# Substitutions in a minibinder against YtcD

The target was the bacterial putative HTH-type transcriptional regulator YtcD.

Target sequence: MNNLGKDDARLIDFGLSVLSPRWTSEILIDLATGPKRTTQLLKDLKGVSAKTLCQRLRKLTELGLVSRATFAEVPPRVEYSLTDSGKELTGILYALKKLGAELYKNCKTKKRLGPTQEEAELEFEQMDSVPSELTPEMSSGMPAYTMQ

Starting binder: DEDAIEFLEDFLKDNGLDEEFRRIFEGFADYFINRMQDKLEENDDDDDEFDDDEFFDFLERELNRFLNRYGGGMSSSKRSQARRFIREFFRPD

Structure prediction before any mutation:
Amino acid sequence: MNNLGKDDARLIDFGLSVLSPRWTSEILIDLATGPKRTTQLLKDLKGVSAKTLCQRLRKLTELGLVSRATFAEVPPRVEYSLTDSGKELTGILYALKKLGAELYKNCKTKKRLGPTQEEAELEFEQMDSVPSELTPEMSSGMPAYTMQ
Amino acid sequence: DEDAIEFLEDFLKDNGLDEEFRRIFEGFADYFINRMQDKLEENDDDDDEFDDDEFFDFLERELNRFLNRYGGGMSSSKRSQARRFIREFFRPD
């Protein structure tokens, strides 16, 4: 039990709860490739409604994982980016993906990977477009720029 | 939702539809998401859900406000097209 005091377990539980809402992990992973406008997020996250995307972005921004930049155009343009904390959490997601792939390979009864897996799998079969490797450290091209 | 975005991109590409329509659509998407976030913040209860009728009414009001502010460079015909497309794209489930 590495460093697991009662406060550590509660913080781990909090971190897991941040990731549990549907679409949260997908948003973080999508933003790992660079800043995105609302329409880019809607395009990349096939099946997400504007309502759900709004709810997720609000929470992620409130938690300091995502920042919003507004550019003075007509009408104004808005972009979303990962903060430093968002990048750290996304790095944890890539580690989970690697472990999950190993666990799934060994599963005798193949579990459905999630209600959006077919849609996400279409997008993530195009993850060859996130080719900076499967690990966040090797994909150091994660955008760091944000103006919020 | 995704089919509508792909349709818009294909439609613009195939028809050479002007960048003004694209600019307005993308701007409204940014605008509307921010407006929804503000409205959800006003509702300080556990329910993060819009009733479908409330959502549609909110969409219509914000679309009208947005087009009145930013749609003046578009003809009446283009504004009508933009309005119809946006209504369908953001239509509640």
């Amino acid at each position: 039990m590495n460093n697991l005091g009662k406060d550590d377990a509660r913080l781990i539980d909090f971190g897991l709860s941040v990731l549990s809402p549907r679409w949260t992990s997908e948003i973080l992973i999508d933003l790992a490739t660079g800043p995105k406008r609302t329409t880019q997020l809607l395009k990349d996250l096939k099946g997400v409604s504007a309502k759900t995307l709004c709810q997720r972005l609000r929470k992620l921004t409130e938690l300091g994982l995502v920042s919003r930049a507004t550019f003075a155009e007509v009408p104004p343009r808005v972009e979303y980016s990962l903060t430093d904390s968002g990048k750290e959490l996304t790095g944890i997601l890539y580690a989970l993906k690697k472990l999950g792939a190993e666990l799934y390979k060994n599963c005798k009864t193949k579990k459905r990977l999630g209600p959006t897996q077919e849609e996400a799998e279409l997008e993530f079969e195009q993850m060859d477009s996130v080719p900076s490797e499967l690990t966040p450290e090797m994909s150091s091209g994660m955008p760091a720029y944000t103006m919020q | 939702d995704e089919d509508a975005i792909e349709f818009l991109e294909d439609f613009l590409k195939d028809n050479g539809l002007d960048e003004e329509f694209r600019r307005i659509f993308e701007g409204f998407a940014d605008y509307f998401i921010n407006r929804m976030q503000d409205k959800l913040e006003e509702n300080d209860d556990d329910d993060d859900e819009f009733d479908d009728d409330e959502f549609f009414d909110f969409l219509e009001r914000e679309l009208n406000r947005f087009l009145n502010r930013y749609g003046g460079g578009m003809s009446s015909s283009k504004r009508s097209q933009a309005r119809r497309f946006i209504r369908e794209f953001f239509r509640p489930d």

All structures described here, and every gain, loss or lack of change in binding, were computed rather than measured.

## Mutant 1: Q37M

Binder residue Q37, in helix 2, lay against C54 and R58 on a target helix. Replacing it with methionine was predicted to stabilize the complex, and this mutant became the incumbent.

M37 kept both neighbors and also reached target L57, R68 and Y80, although binder N34 lost its hydrogen bond to Y80 and its packing against R68. A flexible, nonpolar side chain probably suited this patch of leucine, tyrosine and arginine stems better than an amide did.

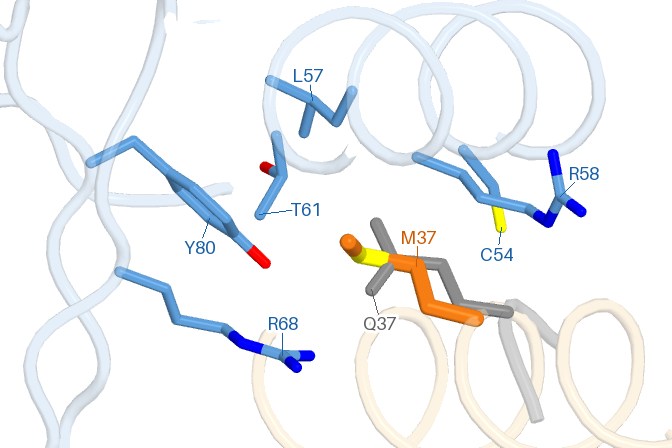
Q37M near target C54, L57, R58, R68 and Y80, with the old side chain in gray, the new one in orange and target residues in blue. In every panel, a dashed line is a polar contact in that particular model; the text follows the consensus of the predictions, so the two can differ.

## Mutant 2: D30T

D30, in binder helix 2, formed a salt bridge with target R37, hydrogen-bonded to T38 and to the backbones of T38 and V78, and rested against V78. With threonine here, predicted binding was much weaker.

The mutant could not be placed reliably on the target. A neutral hydroxyl presumably could not replace a carboxylate that paired with arginine while accepting backbone hydrogen bonds.

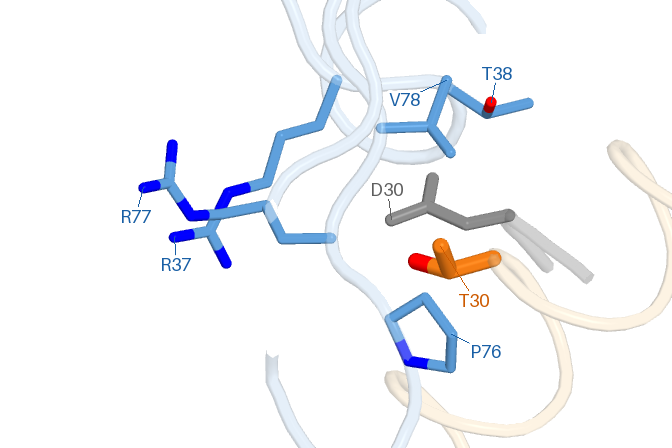
D30T beside target R37, T38 and V78.

## Mutant 3: I33L and F50Y

In helix 2, binder I33 touched target T38, A50 and C54, while F50, in a binder loop, hydrogen-bonded through its backbone to target K51. The pair of substitutions was predicted to be tolerated, without displacing the incumbent.

L33 kept the old contacts and added target L53 and Y80, and binder M36 gained contact with target A50. Y50 only grazed K51. A gain at one site may have offset a loss at the other, but the two effects could not be separated.

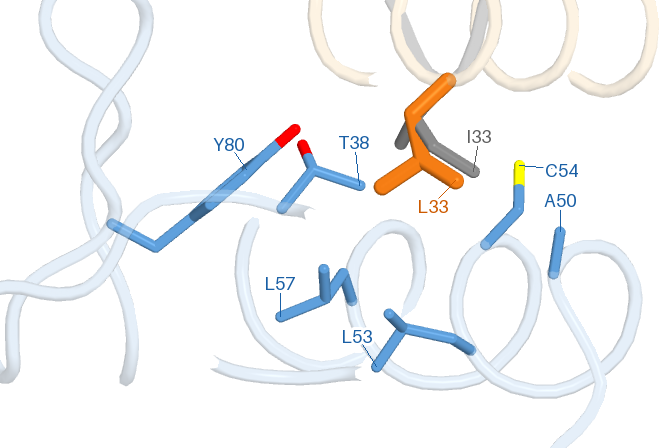
I33L among target T38, A50, L53, C54 and Y80.

## Mutant 4: D30R and L40I

Binder D30 held the polar network around target R37, and L40, farther along helix 2, leaned on target R58. Together, D30R and L40I were predicted to destabilize the complex severely.

No dependable binding arrangement emerged. Putting a long, positive side chain beside R37 was the likelier cause, given the result with D30T, but L40I was not tested alone.

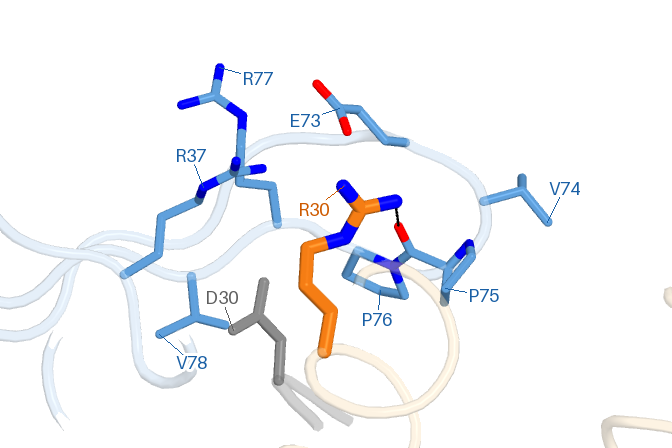
D30R with target R37, P76, R77 and V78.

## Mutant 5: F50I

The binder's loop residue F50 met target K51 through a backbone hydrogen bond. The isoleucine mutant was predicted to bind better and took over as the incumbent, carrying M37 with it.

I50 made the same hydrogen bond. Elsewhere, binder N34 regained its packing against target R68, and binder L40 reached target Q55. The smaller, branched side chain may have helped the loop settle, though its own contacts did not explain the gain.

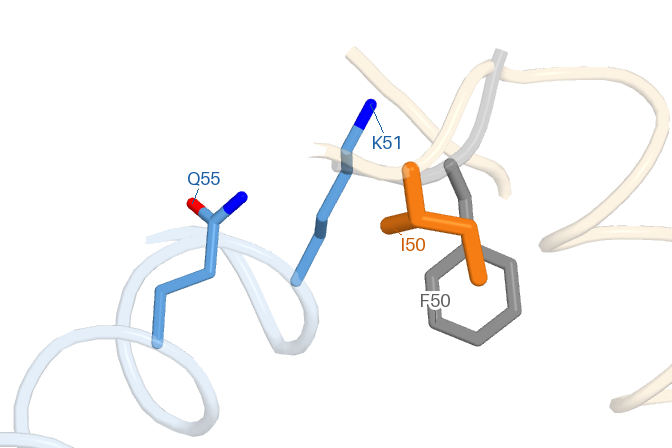
F50I near target K51 and Q55.

## Mutant 6: D30S

In the incumbent, binder D30 retained its salt bridge and hydrogen bonds and lay against target R77 and V78. Serine at this position was predicted to be highly damaging.

S30 touched only V78. Binder M37 lost contact with target C54, and binder D48 gained a salt bridge to target K59 while losing its packing against R58. Small size and a hydroxyl were apparently no substitute for the carboxylate.

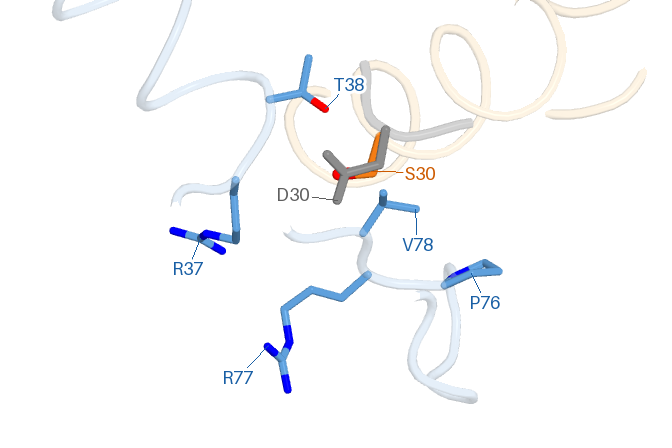
D30S beside target R37, T38, R77 and V78.

## Mutant 7: Y70T

Y70, in binder helix 3, covered V74, P75 and P76 in a target loop. Predicted binding was weaker with threonine.

T70 made only glancing contact with P75. Aromatic rings stack well against prolines, and threonine was probably too short to cover this nonpolar loop.

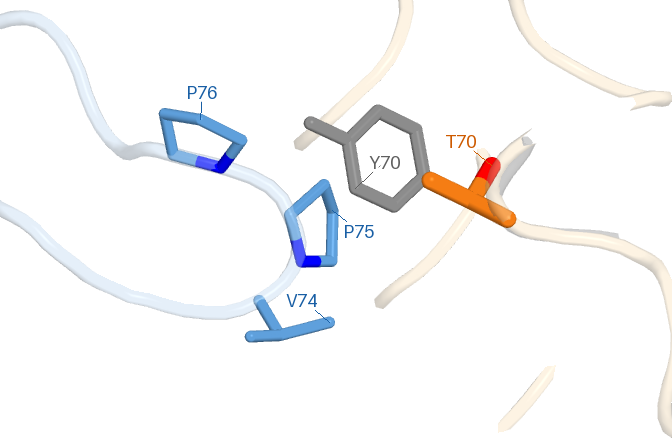
Y70T at the target loop containing V74, P75 and P76.

## Mutant 8: D52Y

Binder D52, in helix 3, formed a salt bridge with target K51. The tyrosine mutant was predicted to bind far worse.

Its position on the target was too uncertain to assign contacts. Losing the charge pair was a plausible cause, though the bulky ring might also have disturbed the neighboring binder loop.

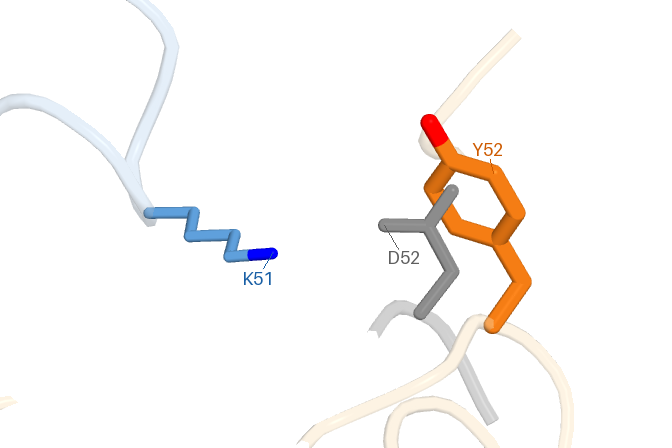
D52Y next to target K51.

## Mutant 9: M37L and F66K

Binder M37 contacted target C54, L57, R58, R68 and Y80, and F66, in binder helix 3, rested on target P75. Changing both was predicted to destabilize the complex greatly.

The calculation gave no trustworthy placement. Leucine might have lacked methionine's reach, and lysine put a charge where a ring had met proline. Either substitution, or both, could have been responsible.

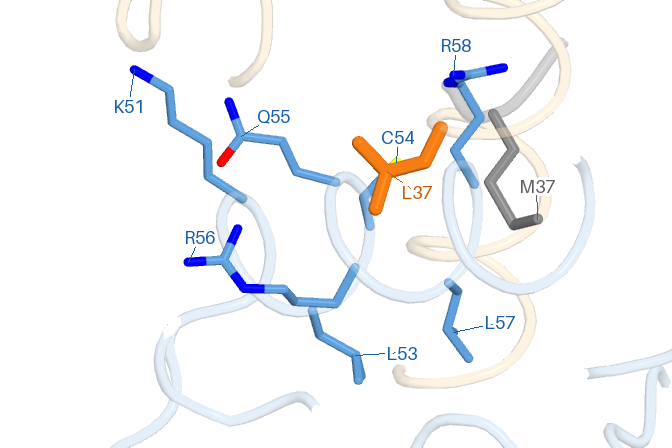
M37L, overlaid on the earlier design's pose, near target C54, L57 and R58.

## Mutant 10: I33F

Binder I33 sat against target T38, A50 and C54. Phenylalanine left predicted binding essentially unchanged, so isoleucine stayed.

F33 added target L53 and L57, while binder N34 lost its packing against target R68. As with leucine, the site seemed to accept a different hydrophobic shape, but more contact brought no clear benefit.

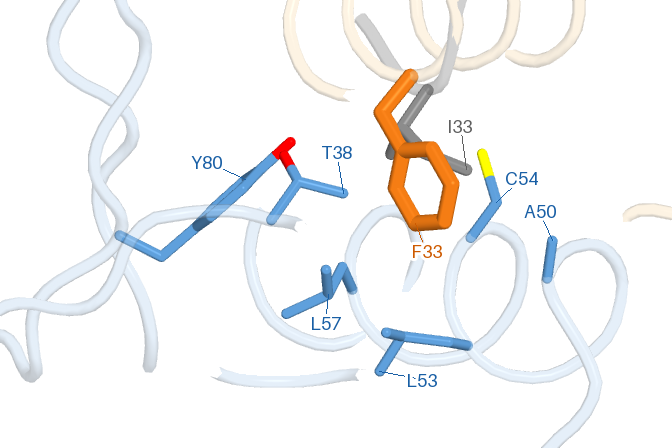
I33F among target T38, A50, L53, C54 and L57.

## Mutant 11: D1S

D1, at the binder's N-terminus, only brushed target G47 and V48. Serine was predicted to be tolerated, and the incumbent was retained.

S1 made similarly faint contact with those residues and with target K46. This end of the chain probably contributed little to the interface.

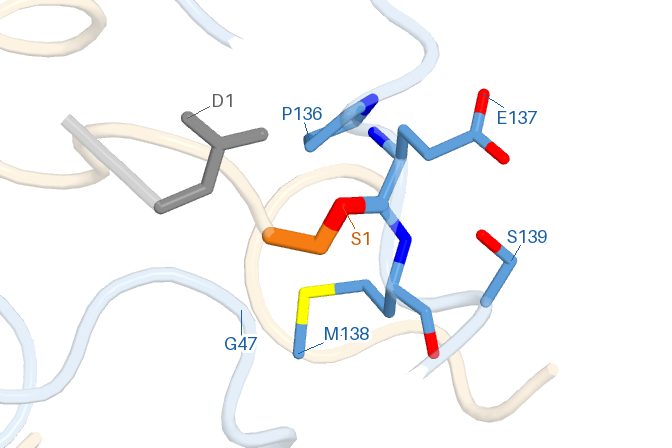
D1S near target G47, with the old binder overlaid on the new pose.

## Mutant 12: D1S and D93E

Binder D1 lay at the fringe of target G47 and V48, and the C-terminal D93 had no consistent target partner. With both termini substituted, the mutant was predicted to bind about as well as the incumbent and was not carried forward.

S1 had no lasting contact, E93 just skimmed target S49, and binder N34 lost its packing against target R68. Both ends appeared too peripheral for these modest changes to matter.

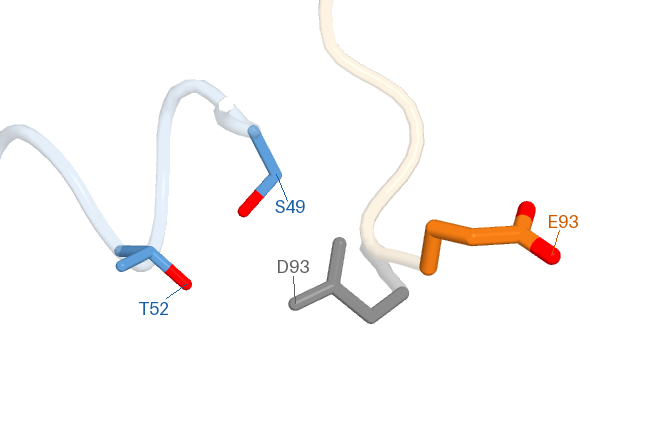
D93E near target S49 and T52.

## Mutant 13: D30E and D48S

Binder D30 linked target R37, T38 and V78. D48, in a binder loop, lay against target R58, formed a salt bridge with it, and made a backbone hydrogen bond to target Q55. The combination was predicted to be very damaging.

E30 kept the R37 salt bridge and touched T38 but lost the hydrogen bonds, and S48 made no persistent contact. Binder R23, F25 and E26 lost interactions with target V74, T39 and R37, respectively. A new salt bridge from binder D3 to target K46 did not compensate. Both substitutions removed polar interactions, so either might have contributed.

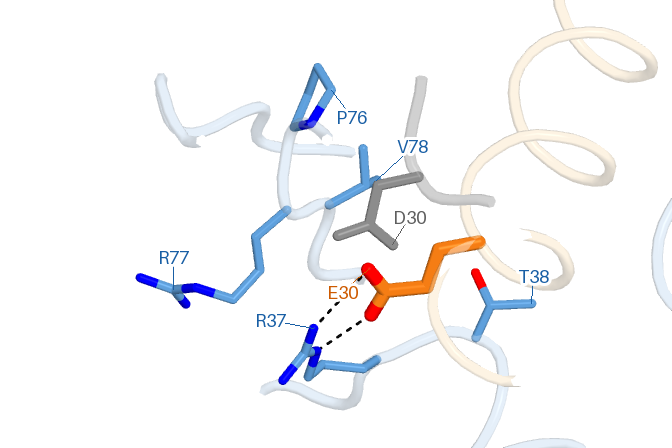
D30E beside target R37, T38, R77 and V78.

## Mutant 14: D30E

Here glutamate alone replaced binder D30, the partner of target R37, T38, R77 and V78. Predicted binding was far weaker.

The binder shifted, and E30 retained only the R37 salt bridge. Binder R23, F25 and E26 lost the same interactions as before, while binder L40 gained target C54. D30E was therefore sufficient for a large predicted loss, leaving the cost of D48S unknown. Charge alone was not enough: the extra methylene probably moved the carboxylate out of register with the target backbone.

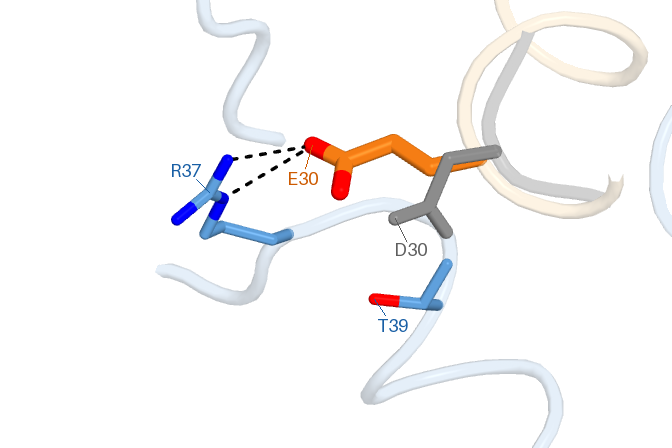
D30E near target R37 and T39, with the old binder overlaid on the new pose.

## Mutant 15: A4R and E41A

A4, in binder helix 1, had no regular contact with the target, and E41, in helix 2, lightly touched target R58 and R68. The two substitutions together were predicted to be advantageous, and this mutant became the incumbent.

R4 still found no steady partner, A41 only grazed R58, and binder L40 gained contact with target C54. Alanine may have favored the helix or let it sit closer, but the contacts offered no clear explanation, and neither substitution could be credited alone.

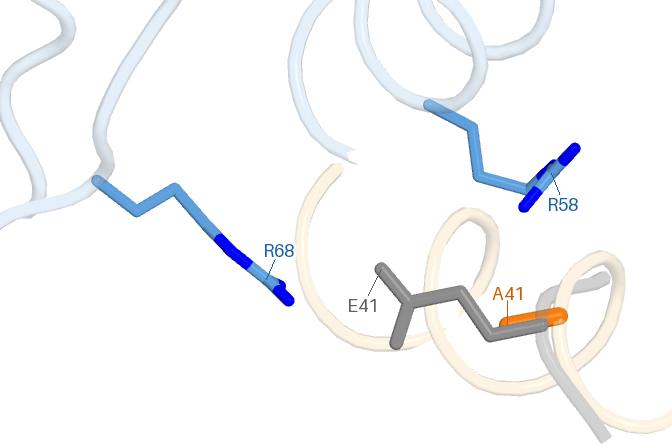
E41A near target R58 and R68.

## The resulting design

Mutant 15 was the best overall, carrying A4R, Q37M, E41A and F50I. It was predicted to bind far better than the starting binder, with a confidently modelled interface.

Final binder: DEDRIEFLEDFLKDNGLDEEFRRIFEGFADYFINRMMDKLAENDDDDDEIDDDEFFDFLERELNRFLNRYGGGMSSSKRSQARRFIREFFRPD

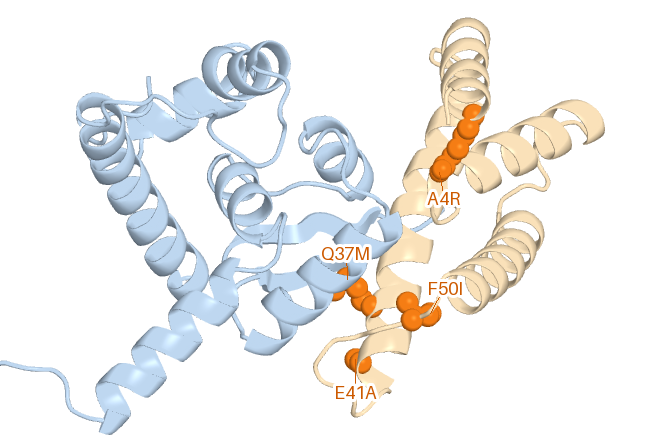
The final complex, with the target in pale blue, the binder in pale orange and side chains that differ from the start as orange spheres.

## What the predictions favored against YtcD

Binder helix 2 carried much of the interface. The predictions favored aspartate at position 30, whose charge and length suited target R37 and the backbones of T38 and V78. Serine, threonine and glutamate each caused large predicted losses, as did arginine in a double mutant. Methionine was preferred to glutamine at position 37, spanning target C54, L57, R58, R68 and Y80. Position 33 accepted several hydrophobic side chains without a clear gain from extra bulk.

Around this center, the predictions favored aspartate over tyrosine at binder position 52, opposite target K51, and isoleucine over phenylalanine at position 50, where the contact ran through the backbone. They also favored tyrosine over threonine at position 70, against the target's V74–P76 loop. Binder L40, D48 and F66 made contacts worth preserving, though none was tested alone. R4 and A41 were favored only as a pair, and the termini mattered little. The changes to avoid were replacing D30, trading the D52 charge for a bulky ring, and shrinking the aromatic side chain over the target's prolines.